Interviewer: How does a small protein grip a surface where greasy side chains lie among long, charged ones, so that covering one kind risks burying the other? That is the problem posed by our target, an inhibitor I9 domain-containing protein from Fusarium oxysporum.

The target sequence is: MDATKQIHLIAEGNNRPSSRQNLCVFIRLKAGAPARAHSSYAIRTLIQEKLSAVSNKIRQVFQARSGWAVLTADSETGDFLVEKQAEWAAELGATTVETNK

The starting minibinder, 78 residues long, is: SMTVEEIFEEFRRAVESLPSDSTYDIYLQRIPDEDDLYVLVQLFRENPDGSEEYYGPIFAELSAEDADELEALLRQLQ

Predicted structure:
């Protein structure tokens, strides 16, 4: 009898189509910008308060060297965040908001 | 900042702790930003009804070489 766990590694680039591919939206900040000292929760909360349509569509927010990386539930949400950046990004002091493609 | 070895050990231990009668998927995504590279690694458990449960994610900055090494290590779990 085999001890059977079936492990499947799925290794994909972010430009490759996939039903499970999540896009990151990068919020770029100047060095020393106050938003660099926020918590991930504060970043998520601000975005959701400004854009109610993305409630439950932000999976996680990570610290990145350029500022913050926002993991979205799907590519449509990522594109929406970029499209609507005028509504939320200035409050974080973002210099640039864009997907990594 | 996590190293390749730390990320691999995290997922190796997670896999070892799961029931042996289950199917698991590990997703590794490479996410470039300017000159930086991040990896996003997630462990999924497929329930008998076809639904999935998420574990993780881990988000870490790695070189391209380290991301390739991580992928090779994760393939050894298959």
């Amino acid at each position: 009898m085999d001890a059977t766990k079936q492990i499947h590694l799925i290794a994909e680039g972010n430009n490759r189509p996939s039903s499970r591919q999540n896009l990151c939206v990068f919020i770029r900040l100047k060095a020393g910008a106050p938003a660099r000292a926020h918590s991930s929760y504060a970043i998520r909360t601000l975005i959701q308060e400004k854009l109610s349509a993305v409630s439950n569509k932000i999976r996680q927010v990570f610290q990145a060297r350029s500022g913050w990386a926002v993991l979205t539930a799907d590519s449509e949400t990522g594109d929406f965040l970029v499209e609507k950046q005028a509504e939320w990004a200035a409050e974080l002091g973002a210099t640039t908001v864009e997907t990594n493609k | 900042s996590m190293t390749v070895e730390e990320i691999f050990e995290e997922f190796r231990r997670a896999v070892e702790s799961l029931p042996s009668d289950s199917t698991y998927d590990i997703y590794l995504q490479r996410i470039p930003d300017e000159d930086d590279l991040y990896v996003l690694v997630q462990l999924f458990r497929e329930n008998p009804d076809g639904s999935e449960e998420y574990y993780g994610p881990i988000f870490a900055e790695l070189s391209a070489e380290d991301a390739d090494e991580l992928e090779a290590l994760l393939r050894q779990l298959q």

Designer: All the structures and binding outcomes here come from a model, and none is measured. Each variant is built on the incumbent, the best design so far, and compared with it.

Interviewer: Would you keep Pro32Val or drop it?

Designer: Either way; predicted binding doesn't shift, so the incumbent stays. In this binder loop, proline grazes target Phe26 and valine grazes target Asn100. Neither offers much grip.

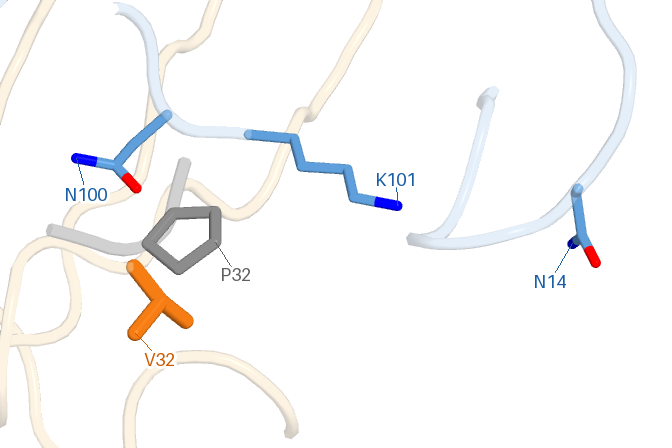
Pro32Val near target Asn14, Asn100 and Lys101, with the old side chain gray, the new one orange and target residues blue. Dashes in these pictures mark polar contacts in a single prediction; the text goes by what most predictions agree on, which may be fewer bonds.

Interviewer: Is Ile31Ser+Phe59Ala an improvement or a regression?

Designer: A large predicted regression, with no reliable pose. The binder's loop residue Ile31 normally covers target Cys24 and Phe26, while its third-strand Phe59 covers target Phe62 and Ala69. Shrinking both probably strips away too much hydrophobic contact, though the blame can't be divided.

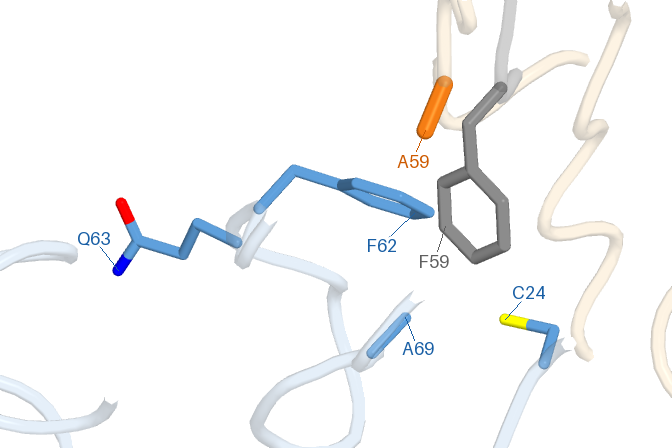
Phe59Ala with target Cys24, Phe62, Gln63 and Ala69.

Interviewer: How does Leu18Phe+Asp36Glu alter the interaction?

Designer: It is essentially unaltered in the model. Both are loop positions. Phenylalanine gives up a backbone hydrogen bond to target Lys5, and glutamate rests against target Arg65 without aspartate's salt bridge. Those bonds appear dispensable here.

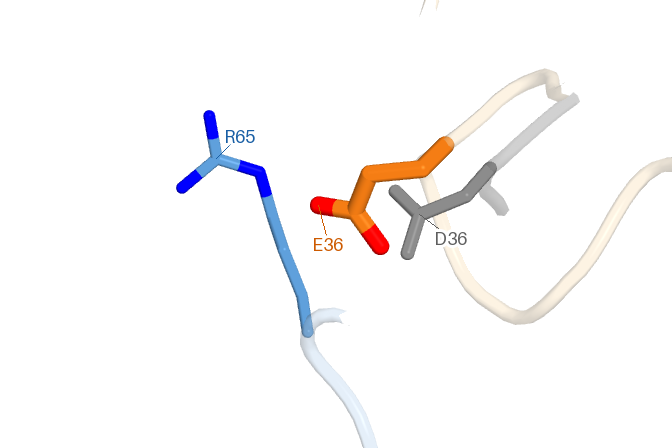
Asp36Glu beside target Arg65.

Interviewer: Would Tyr38Ser+Glu71Ile make binding worse or better?

Designer: Far worse, by prediction. On the binder's second strand, Tyr38 lies against target Phe26 and Ala64 and hydrogen-bonds to the backbone of target Arg65. Serine retains only the Phe26 contact. In the binder's second helix, position 71 also loosens from target Ala11, so either mutation could contribute.

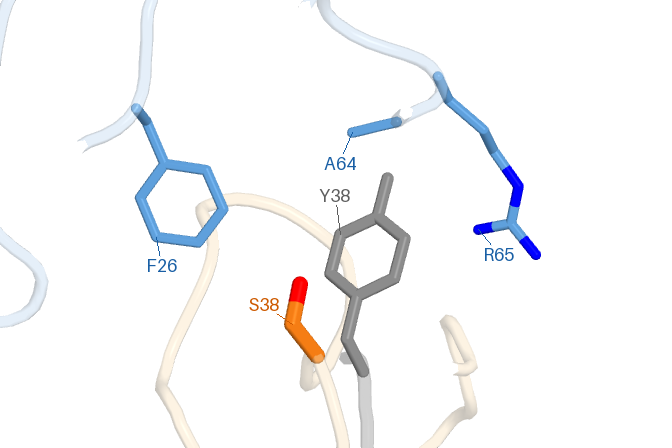
Tyr38Ser with target Phe26, Ala64 and Arg65.

Interviewer: Keep or drop Tyr38Val+Leu74Met?

Designer: Drop it; predicted binding suffers badly, and the pose is too uncertain to read. Valine lacks tyrosine's reach and hydroxyl, while methionine replaces a helix leucine resting on target Leu9. Two large losses involving binder Tyr38 suggest that its ring matters, although neither isolates it.

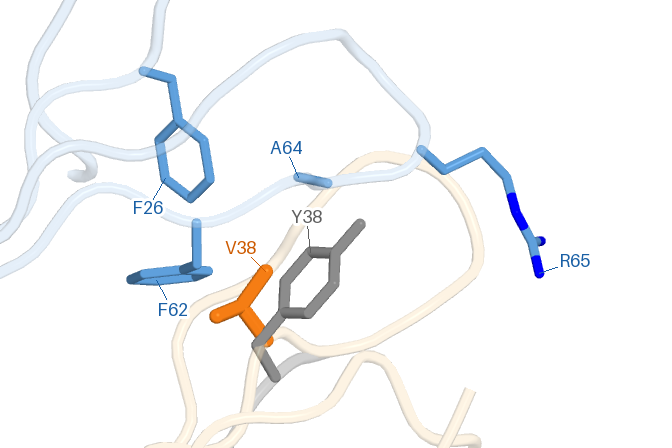
Tyr38Val with target Phe26, Phe62, Ala64 and Arg65.

Interviewer: Does Glu46Arg improve on the incumbent or fall behind?

Designer: It improves predicted binding and becomes the incumbent. The second-strand glutamate has no lasting contact, and arginine merely brushes target His8. Elsewhere, binder Thr23 and Gln29 gain contacts with target Gln6 and Gln21, while others fade. The contacts don't clearly explain the gain.

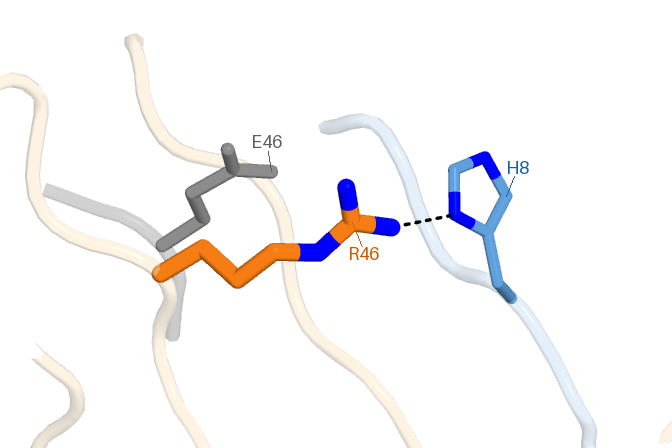
Edit Glu46Arg beside target His8.

Interviewer: What does Leu28Ala+Asp33Glu do to the interaction?

Designer: The model says it is diminished. Glutamate preserves the loop aspartate's contacts with target Phe26, Arg28 and Ser66. On the binder's first strand, however, alanine loses leucine's packing against target Ala11 and its backbone hydrogen bond with target Ile10, making it the likelier cause.

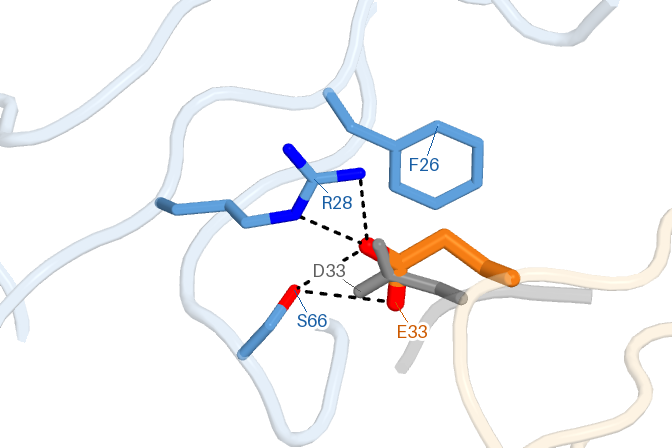
Asp33Glu with target Phe26, Arg28 and Ser66.

Interviewer: Hypothetically, is Ser20Asp+Pro32Glu better or worse?

Designer: Neither, in the prediction, so it isn't adopted. The new loop aspartate forms a salt bridge and a backbone hydrogen bond with target Lys5, while glutamate finds no regular partner. Extra bonds need not pay, perhaps because exposed charges are already well served by water.

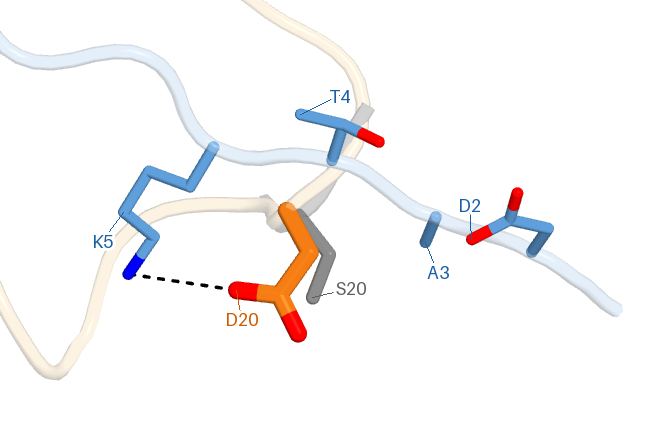
Ser20Asp with target Asp2, Ala3, Thr4 and Lys5.

Interviewer: Is Ser22Thr+Glu71Gln worth keeping?

Designer: It makes no real difference to expected binding, and the incumbent stands. Threonine skims target Lys5 and Gln6 just as the loop serine does. Glutamine sits more loosely by target Ala11, suggesting that binder position 71 doesn't need its negative charge.

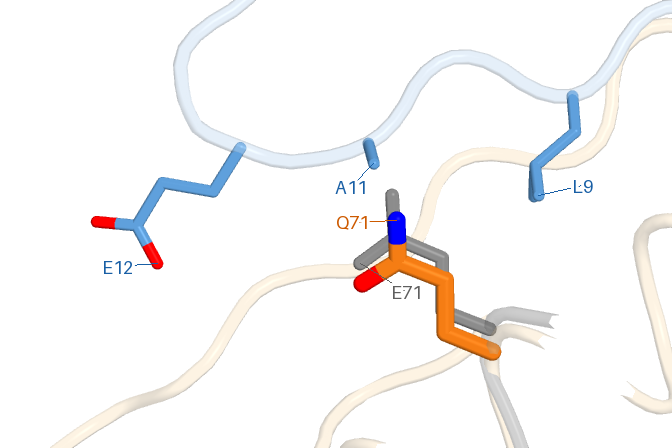
Glu71Gln with target Leu9, Ala11 and Glu12.

Interviewer: Is Ser17Phe+Leu77Lys a step forward or back?

Designer: Neither; it is predicted to perform on par. Phenylalanine, in the binder's first helix, only just reaches target Lys5. Lysine, in the second, abandons leucine's contact with target Ile7. Binder Tyr24 regains its own contact with that isoleucine, which may compensate.

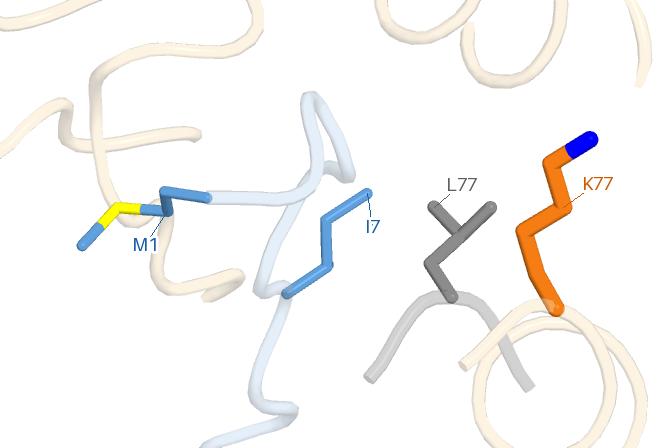
Leu77Lys with target Met1 and Ile7.

Interviewer: Describe the effect of Ile26Leu+Leu77Glu.

Designer: The computed interaction is about the same. On the first strand, leucine matches isoleucine, covering target Ile7 and Leu9 and keeping the backbone hydrogen bonds with target His8 and Ile10. Glutamate lets go of target Ile7, so binder Leu77 again looks replaceable.

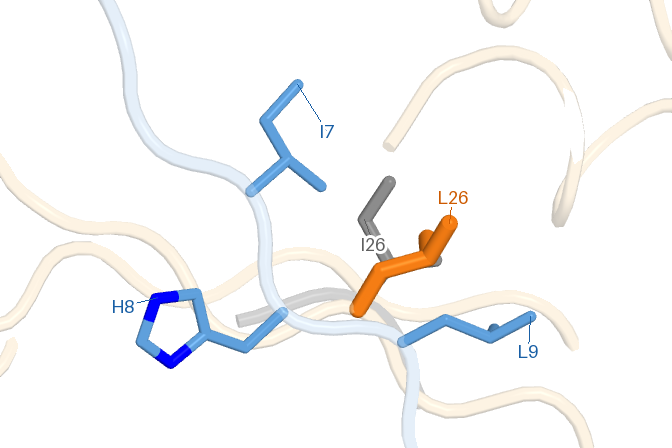
Ile26Leu with target Ile7, His8 and Leu9.

Interviewer: Would Asp33Leu+Glu71Lys help or hurt?

Designer: It hurts predicted binding greatly. Leucine still touches target Phe26 but cannot reproduce aspartate's salt bridge to target Arg28 or hydrogen bond to target Ser66. Lysine maintains the contact with target Ala11. I suspect the lost polar bonds, although the charge reversal at binder position 71 may matter too.

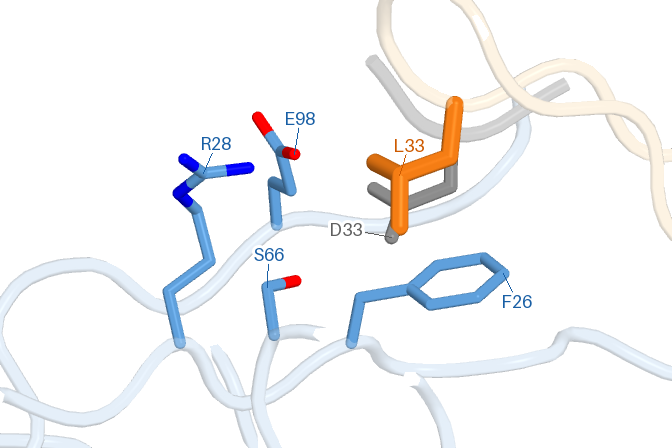
Asp33Leu with target Phe26, Arg28, Ser66 and Glu98.

Interviewer: Would you retain Leu28Met?

Designer: No; predicted binding suffers. Methionine preserves the backbone bond with target Ile10 but loses the packing against target Ala11. As in the alanine variant, binder Glu16 and Leu18 also lose their backbone bonds to target Lys5. Leucine's branched shape may help seat the whole strand.

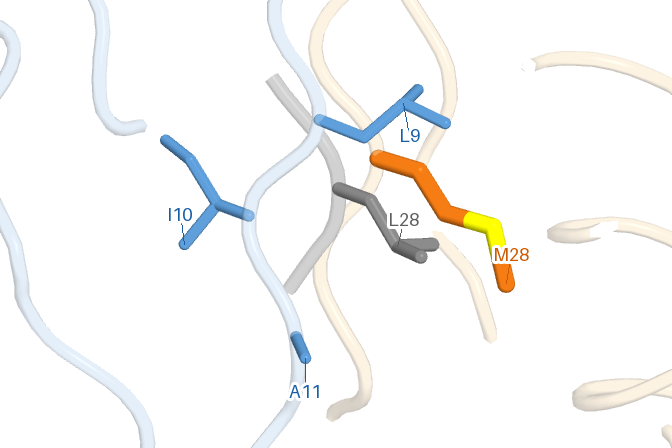
Leu28Met with target Leu9, Ile10 and Ala11.

Interviewer: Is Ser20Asp+Gln42Met an improvement or a regression?

Designer: A predicted improvement, and both mutations enter the incumbent. On the second strand, methionine settles against target Leu71, which glutamine only grazes, and binder Tyr27 gains backbone partners in target Asn22 and Leu23. Aspartate hardly reaches target Ala3. Matching a greasy side chain to a leucine is the plausible explanation, but methionine isn't tested alone.

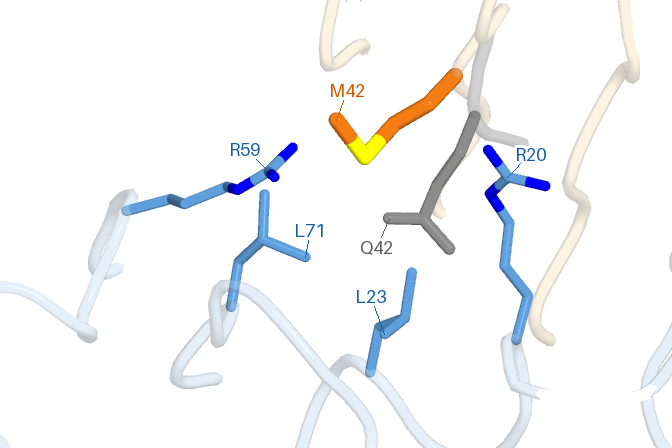
Gln42Met with target Arg20, Leu23, Arg59 and Leu71.

Interviewer: How does Tyr27Val change the interaction?

Designer: It is diminished, according to the model. Valine on the first strand still meets target Ile10 and Arg20, but loses the packing on target Leu23 and the hydrogen bonds to the backbone of target Asn22 and Leu23. This spot seems to need tyrosine's length and polar tip.

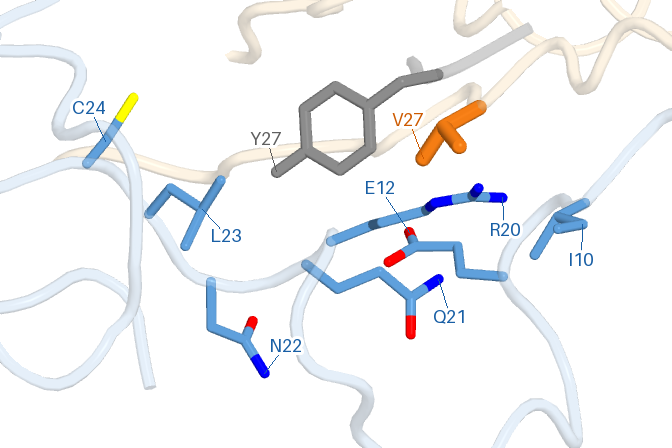
Tyr27Val with target Ile10, Arg20, Asn22 and Leu23 among the surrounding residues.

Interviewer: Would Thr23Val+Phe44Leu bind worse or better?

Designer: Worse, we expect. First-strand valine sits closer against target Gln6 than threonine does. On the second strand, phenylalanine spans target Arg20 and Leu23, whereas leucine reaches only the arginine. Losing that broad ring may be the cost, though threonine's hydroxyl disappears too.

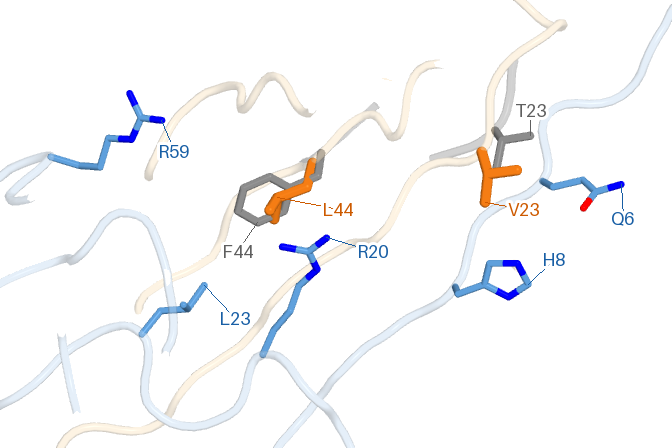
Thr23Val+Phe44Leu with target Gln6, His8, Arg20, Leu23 and Arg59.

Interviewer: Keep or drop Leu18Ala+Pro57Gly?

Designer: Keep it as the incumbent; predicted binding improves. Alanine restores the loop's backbone bond to target Lys5. Third-strand glycine trades proline's packing on target Gln60, Phe62 and Leu71 for a backbone hydrogen bond to that glutamine. The pose shifts: binder Asp25 gains a salt bridge with target Arg16, while binder Tyr27 loses its bonds to the target backbone. Smaller residues may allow a better seating, but neither earns the credit alone.

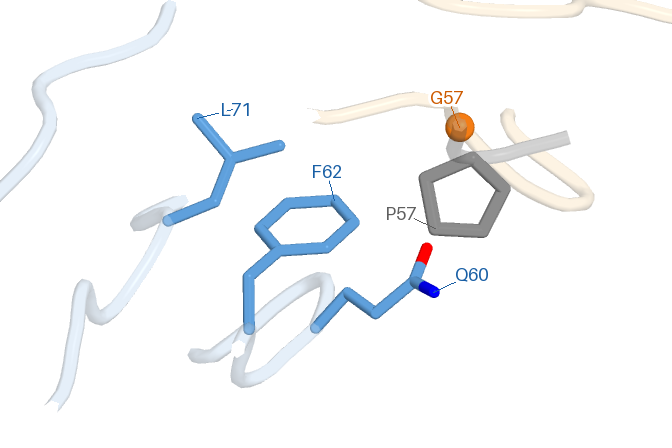
Pro57Gly with target Gln60, Phe62 and Leu71.

Interviewer: Does Arg75Lys gain or lose ground?

Designer: Neither; predicted binding is on par, so arginine stays. Both side chains lean from the second helix onto target Leu9, presumably through the hydrocarbon stem they have in common.

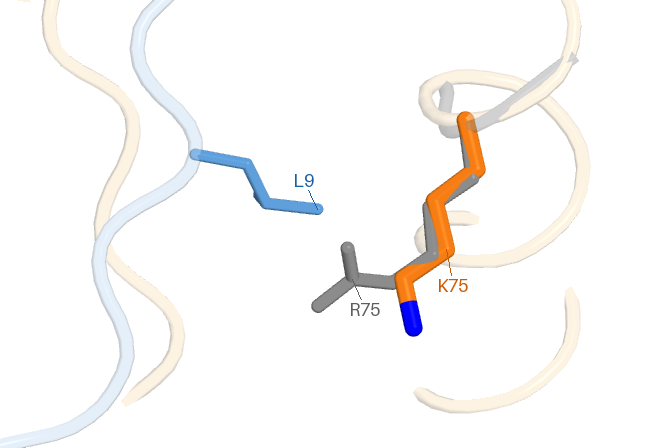
Arg75Lys beside target Leu9.

Interviewer: What happens to the interaction with Thr23Tyr+Tyr54Asp?

Designer: It is sharply diminished in the prediction. Binder position 23 exchanges a hydrogen bond to target Arg20 for packing on target Gln6. On the third strand, Tyr54 covers target Arg59 and Leu71 and hydrogen-bonds to target Gln60; aspartate offers only a salt bridge to Arg59. That is probably poor compensation, though both mutations may contribute.

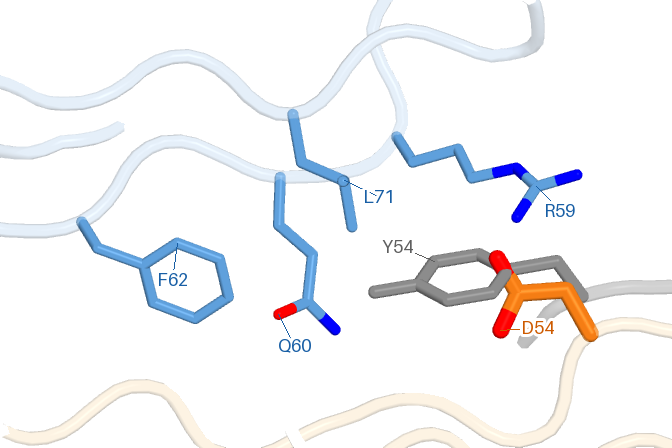
Tyr54Asp with target Arg59, Gln60, Phe62 and Leu71.

Interviewer: Which design comes out best overall?

Designer: The one carrying Leu18Ala+Ser20Asp+Gln42Met+Glu46Arg+Pro57Gly. It is predicted to bind far better than the start, with a confidently modelled interface.

Its sequence is: SMTVEEIFEEFRRAVESAPDDSTYDIYLQRIPDEDDLYVLVMLFRRNPDGSEEYYGGIFAELSAEDADELEALLRQLQ

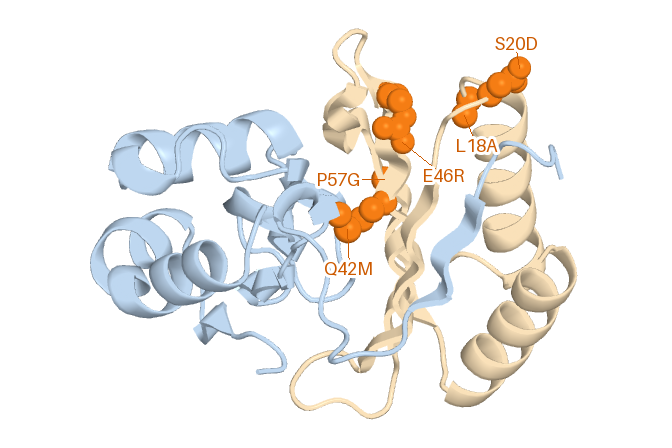
The final complex, with the target pale blue, the binder pale orange and side chains that differ from the start as orange spheres.

Interviewer: So what does this target want from a binder?

Designer: The predictions favor a strand paired, backbone to backbone, with target Gln6, His8 and Ile10. Along it, binder position 26 takes isoleucine or leucine to cover target Ile7 and Leu9, position 27 prefers tyrosine, and position 28 prefers leucine.

They also favor broad hydrophobic cover for target Phe26, Phe62 and Leu71, supplied by binder Ile31, Tyr38, Leu40, Met42, Tyr54 and Phe59, with binder Phe44 against target Arg20. Glycine at binder position 57, together with alanine at 18, accompanies backbone bonding to the target.

Around that core, the modelled binder answers arginines with acids: its Asp25 and Glu52 meet target Arg20, its Glu34 meets target Arg28, and its Asp36 and Glu61 meet target Arg65. Binder position 33 appears to prefer an acid in the earlier pose, although it ends up near the like-charged target Glu98.

Binder positions 32, 75 and 77 look tolerant of the changes tried. What the predictions discourage is shrinking the interface aromatics, replacing binder Leu28, or counting on a new salt bridge to make up for lost packing.